# Substitutions in a helical minibinder

The starting design is a 67-residue minibinder that lays two helices against its target, a tetratricopeptide repeat protein 7 N-terminal domain-containing protein from Neoptera.

Target sequence: MTSRSKNAVRVYETEIEKSREESNWKKAVDLAQQLKARSPQHESLAHFLIGEGKLEAHLEEWPPTKENIERAQRELSEARGYLTLATDEAGKRAGVALDAHLLLGKLNYACGAYDDALKNYKLAELNTLTEKELPVRSLRIVAESYAIKGLCLEQNTVPGSTSRYKQAERESEMVS

Starting binder: SLRREERELERLLAFFRRENRDFYRRLLRKPEEDEELREQVRQMARFMRKLERRLRKIRRAIRRRRR

Predicted starting complex, target first:
Amino acid sequence: MTSRSKNAVRVYETEIEKSREESNWKKAVDLAQQLKARSPQHESLAHFLIGEGKLEAHLEEWPPTKENIERAQRELSEARGYLTLATDEAGKRAGVALDAHLLLGKLNYACGAYDDALKNYKLAELNTLTEKELPVRSLRIVAESYAIKGLCLEQNTVPGSTSRYKQAERESEMVS
Amino acid sequence: SLRREERELERLLAFFRRENRDFYRRLLRKPEEDEELREQVRQMARFMRKLERRLRKIRRAIRRRRR
């Protein structure tokens, strides 16, 4: 990689992060595709960013409600492919594999595949991420993952029961 | 910039507090205690406290730059 190429890559990375912070997912995908074409060394990062952007752009238009499950199943196959590629050994070395597992969990939740989403959160080692110093942008993915994991666990509770009497004050204090 | 990080953390905390509170309320309506779901709520609370600590650090850094 030449000195000029290293500078161009830094510009792409900076603009991509700005686009992600602004939730400009179409721009983030476009820039990530350019990064992939320009720098083979950043292929795993680019795959992650393309997968993230395609997933998030879809969910902006079609939120992950039960009404949208079939659409998500049809339309998110490309995002799934990119995120899956980012989970391999090269993705682990690039530092994106755990985040890719988290986004696959979100993708599976949108597709109604709740058990598969829980498997993704286990592979991402979600509990250990709370102990790491992460950029603020990565904390968004983690925060969403905790919420979605809770929703998926809820699907596994015994159906038909409508009331519980718990120590509500104690649980409420813990949450706040 | 530090101001941008501050605003993003504030948005994340607001989002997470709302989702966590809604999830907790739904959990209370269940007929039986589910230890896995209770542990999930504890983990979410720990993560929220981490975000709050990070936000305090950023706010202190912003105040130092104003001086």

The binder's Leu12, Phe16, Met44, Phe47 and Leu51 cover a largely nonpolar surface around target Leu139, Ala143 and Tyr146, flanked by salt bridges and hydrogen bonds. All structures and effects on binding here are computed, not measured.

## Isoleucine in place of Leu13

What does isoleucine in place of Leu13, in the binder's first helix, do? Predicted binding is much stronger, and this variant becomes the best design so far.

Neither side chain keeps contact with the target. Binder Leu12 gains target Ala143, while binder Leu9 leaves target Val136. Isoleucine's branching may adjust helix packing, but the contacts do not explain so large a gain.

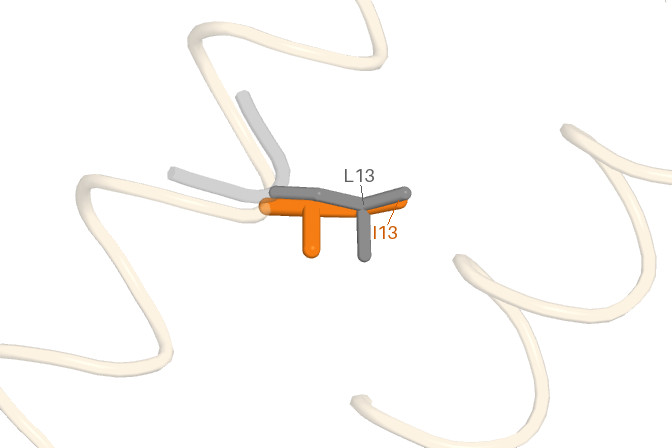
Isoleucine (orange) in place of Leu13 (gray), with no target residue, otherwise blue, near enough to draw. Here and below, any dashes link polar atoms that lie close in one sampled model; the description keeps to bonds found in a majority of the models.

## Methionine in place of Phe47

How does methionine fare in place of Phe47, in the second helix? The calculation strongly disfavors it.

The ring lies against target Thr130, Leu139, Val142, Ala143 and Tyr146, whereas the variant cannot be placed reliably. A flexible chain probably cannot fill this broad site as a ring does.

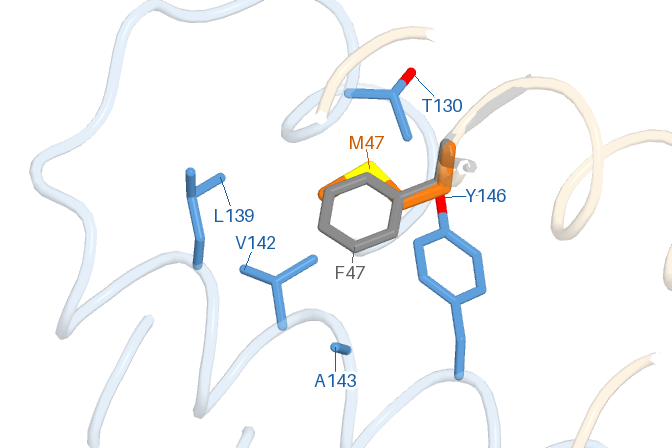
Methionine in place of Phe47, overlaid on the earlier pose beside target Thr130, Leu139, Val142, Ala143 and Tyr146.

## Arginine in place of Gln40

What follows from arginine in place of Gln40, in the second helix? It is predicted to destabilize the complex greatly.

Glutamine hydrogen-bonds to the backbone of target Tyr146 and rests against Lys149, Gly150 and Leu153. With arginine, no dependable arrangement emerges. Its length and positive charge may be hard to accommodate beside target Lys149.

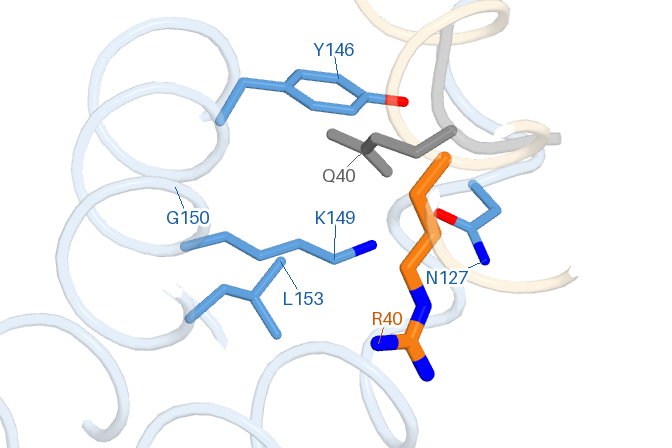
Arginine in place of Gln40, near target Tyr146, Lys149, Gly150 and Leu153.

## Tryptophan in place of Phe15

How does the first helix take tryptophan in place of Phe15? The calculation strongly favors it, and it joins Ile13 in the best design so far.

Phenylalanine touches only target Glu144; tryptophan also reaches Ala143 and Ala147. The binder shifts, bringing its Arg54 against target Leu139. The larger ring plausibly covers nonpolar surface that the small alanines leave exposed.

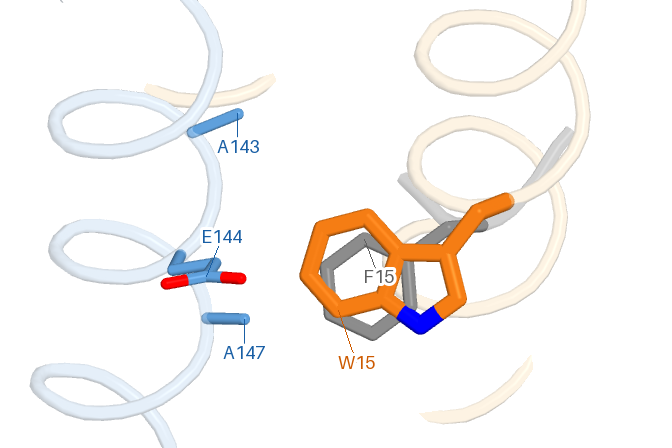
Tryptophan in place of Phe15, with target Ala143, Glu144 and Ala147.

## Aspartate in place of Gln43

What comes of aspartate in place of Gln43, in the second helix? Predicted binding is about the same, so glutamine stays.

Glutamine meets target Asn127 and Tyr146. The shorter aspartate keeps only Tyr146 in a shifted pose, suggesting that the Asn127 contact is dispensable.

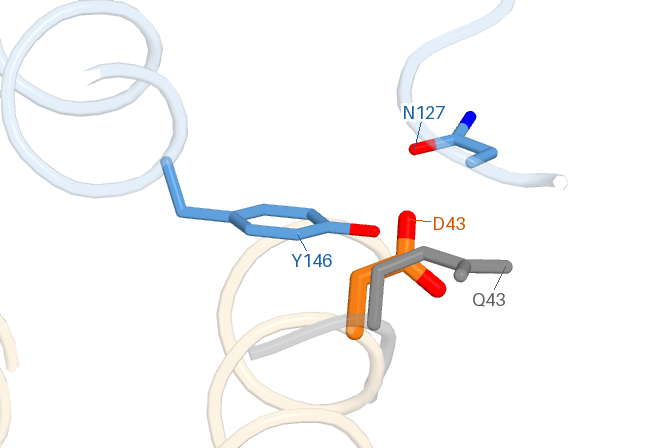
Aspartate in place of Gln43, with target Asn127 and Tyr146.

## Glutamine in place of Glu5

Does glutamine in place of Glu5, early in the first helix, matter? The calculation has no clear preference, and Glu5 remains.

Packing against target Val136 dwindles, while the binder moves and its Arg46 meets target Thr130. These changes may offset each other.

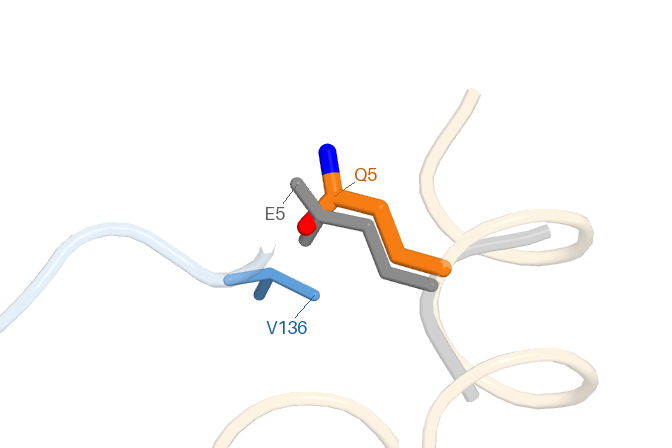
Glutamine in place of Glu5, with target Val136.

## Lysine in place of Arg46

What does lysine in place of Arg46 do in the second helix? Predicted stability is essentially unchanged, and arginine is kept.

Arginine has no lasting partner, whereas lysine forms a salt bridge with target Glu131 as the pose shifts. Such a pair may gain little over interacting with water.

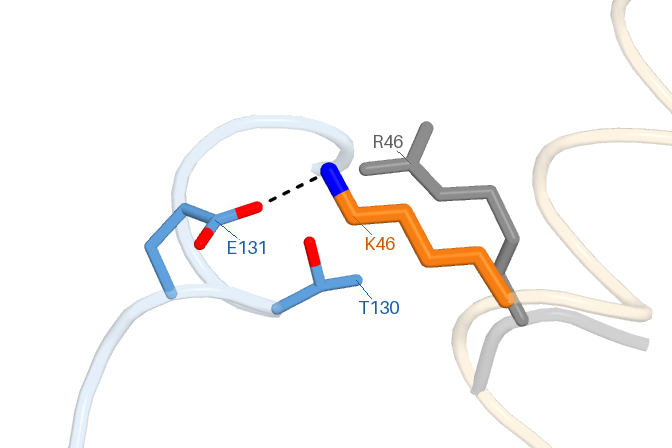
Lysine in place of Arg46, with target Thr130 and Glu131.

## Threonine in place of Gln40

How does threonine fare in place of Gln40? Predicted binding holds about level, and glutamine stays.

Threonine loses the backbone hydrogen bond and touches only target Lys149. Binder Phe23 gains target Ala147 and Leu151, and binder Leu37 gains target Gly150, though binder Glu19 loses Ala147. Neighbors apparently compensate for a smaller residue here, while arginine may not fit.

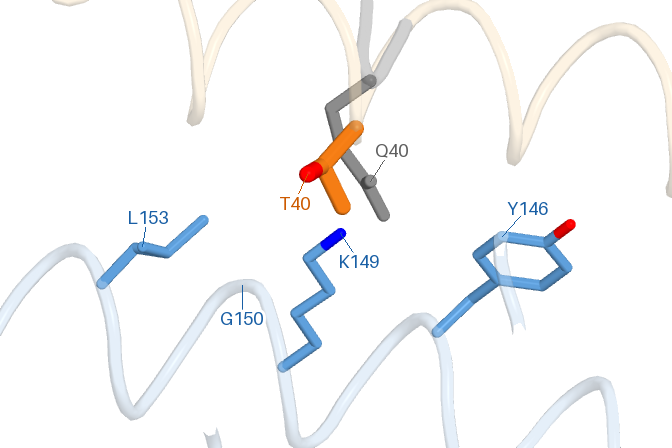
Threonine in place of Gln40, with target Tyr146, Lys149, Gly150 and Leu153.

## Glutamate in place of Lys50

What if glutamate in place of Lys50 reverses a charge on the second helix? The variant is neither favored nor disfavored by the calculation, and is set aside.

Hydrogen bonds to the backbone of target Thr130 and Lys132 disappear, leaving a glancing contact with Thr130. New salt bridges from binder Arg53 and Arg54 to target Glu133 may compensate.

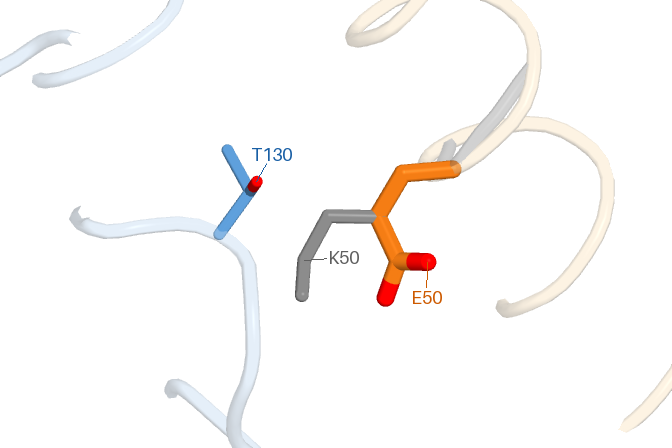
Glutamate in place of Lys50 near target Thr130, with the earlier binder overlaid on the new pose.

## Methionine in place of Arg4

What happens with methionine in place of Arg4, at the start of the first helix? Predicted binding hardly changes, so Arg4 remains.

The salt bridge and packing with target Glu21 vanish, while binder Leu37 picks up target Thr157. This outlying charge pair seems nonessential.

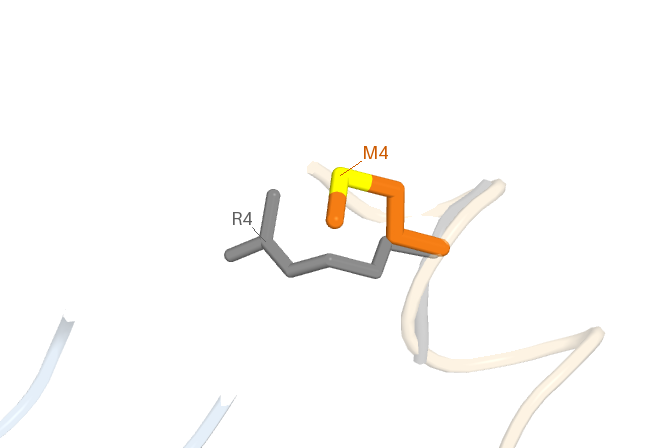
Methionine in place of Arg4, with the earlier binder overlaid on the new pose and no target residue in range.

## Glycine in place of Lys30

How does the binder's loop respond to glycine in place of Lys30? The complex is predicted to be about as stable, and lysine stays.

Lysine only grazes target Glu154, and glycine makes no lasting contact. Although the pose shifts, there is probably little to lose.

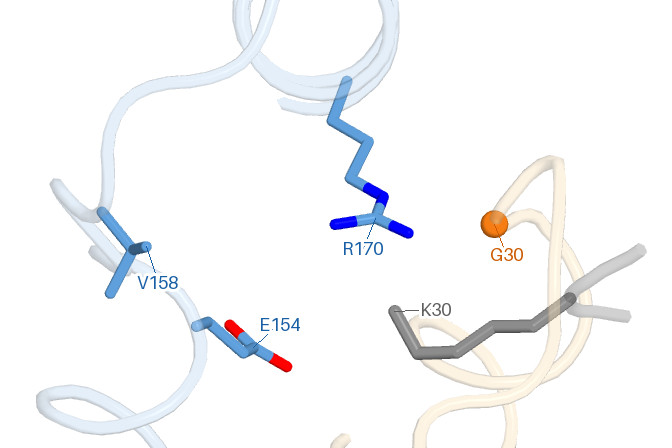
Glycine in place of Lys30, with target Glu154, Val158 and Arg170.

## Glutamine in place of Lys30

What about glutamine in place of Lys30? The calculation is indifferent, and the substitution is not kept.

The faint contact with target Glu154 goes again, supporting the idea that this lysine contributes little.

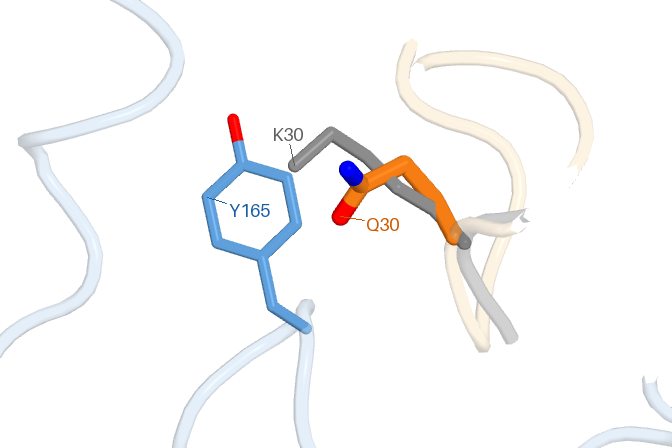
Glutamine in place of Lys30 near target Tyr165, with the earlier binder overlaid on the new pose.

## Asparagine in place of Leu37

What does asparagine in place of Leu37 do, early in the second helix? Predicted binding is weaker, so leucine stays.

Leucine sits against target Leu153, whereas asparagine merely brushes Leu153 and Thr157. The polar amide is likely a poor partner for this nonpolar spot.

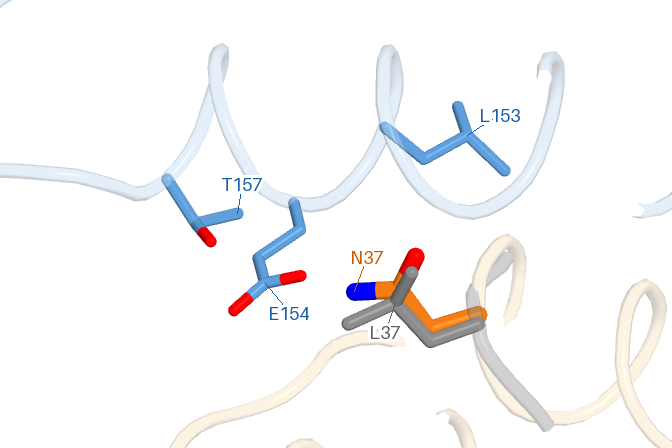
Asparagine in place of Leu37, with target Leu153, Glu154 and Thr157.

## Proline in place of Leu12

How does proline fare in place of Leu12, in the first helix? Predicted binding is far weaker, and leucine is retained.

Proline keeps target Leu139 and Arg140, but both it and binder Trp15 lose target Ala143. In the shifted pose, binder Phe23 gains target Leu151, while binder Arg11 nears the like-charged target Arg140. Lacking a backbone amide hydrogen, proline probably distorts the helix.

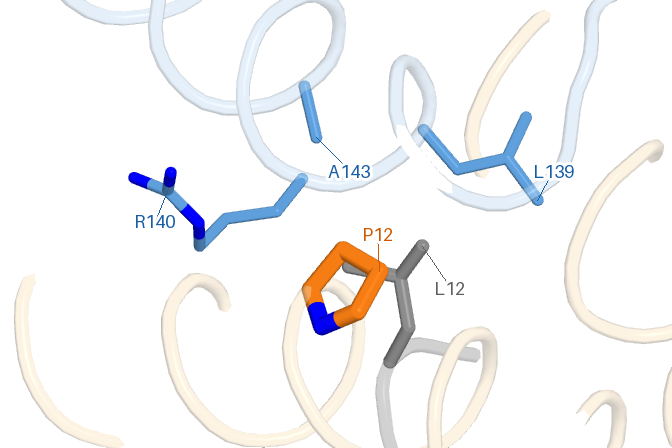
Proline in place of Leu12, with target Leu139, Arg140 and Ala143.

## Threonine in place of Asp34

What follows from threonine in place of Asp34, in the loop? Computed binding stays much the same, and aspartate remains.

A marginal contact with target Thr157 disappears, apparently at little cost.

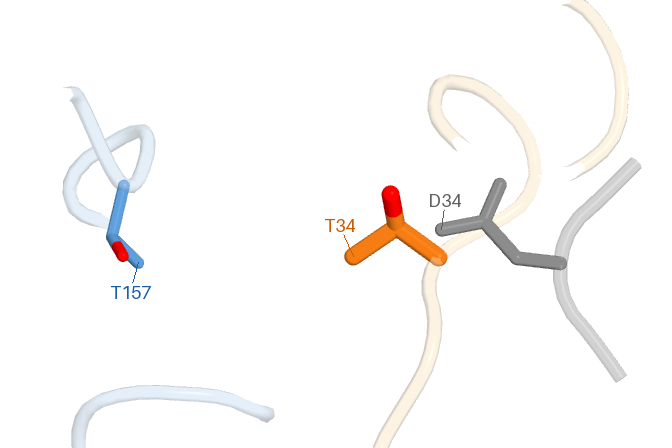
Threonine in place of Asp34, with target Thr157.

## Leucine in place of Gln43

Does leucine in place of Gln43 make a difference? The calculation finds little between them, so glutamine stays.

Leucine keeps target Asn127 but loses Tyr146. As the binder shifts, its Gln40 hydrogen-bonds to target Lys149 and its Arg46 meets target Thr130. Together with the aspartate variant, this suggests a tolerant position.

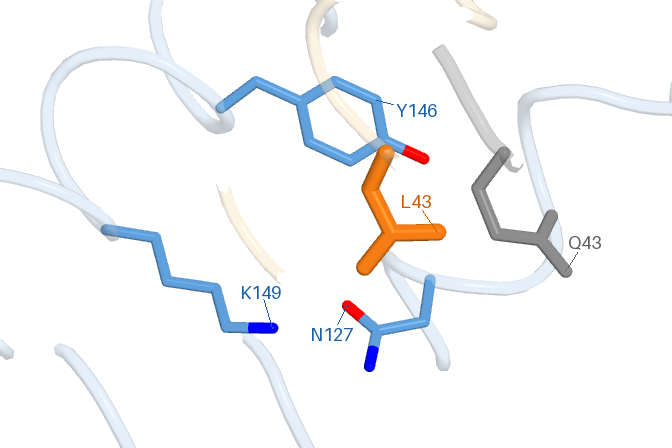
Leucine in place of Gln43, with target Asn127, Tyr146 and Lys149.

## The final design and what the target wants

The best design overall carries isoleucine in place of Leu13 and tryptophan in place of Phe15. Its interface is confidently modelled, and predicted binding is much stronger than at the start.

Final binder: SLRREERELERLIAWFRRENRDFYRRLLRKPEEDEELREQVRQMARFMRKLERRLRKIRRAIRRRRR

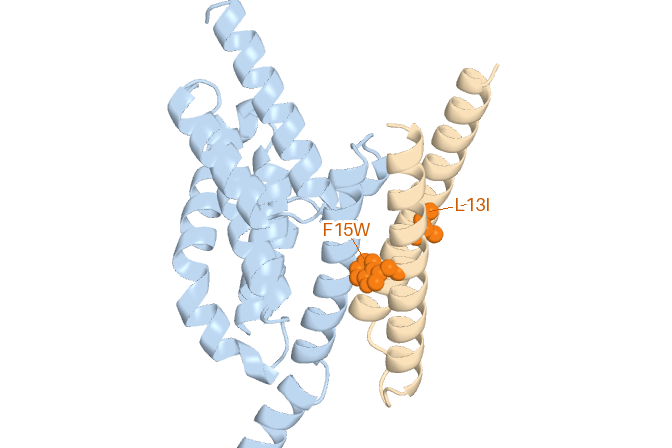
The final complex, with the target pale blue, the binder pale orange, and binder Ile13 and Trp15 as orange spheres.

The predictions favor nonpolar coverage of the target helix from Leu139 to Leu153. On the binder, that means an aromatic ring at 47, tryptophan at 15, and leucine at 12 and 37, although the proline result may reflect backbone shape more than packing. Isoleucine at 13 seems to help indirectly. Binder Phe16, Phe23, Met44 and Leu51 also line the interface but are untested.

At binder position 40, the calculation accepts glutamine or threonine. It is largely indifferent to the substitutions tried at 4, 5, 30, 34, 43, 46 and 50, even when salt bridges come or go. It argues against proline at 12, a polar amide at 37, arginine at 40, and trading the ring at 47 for methionine.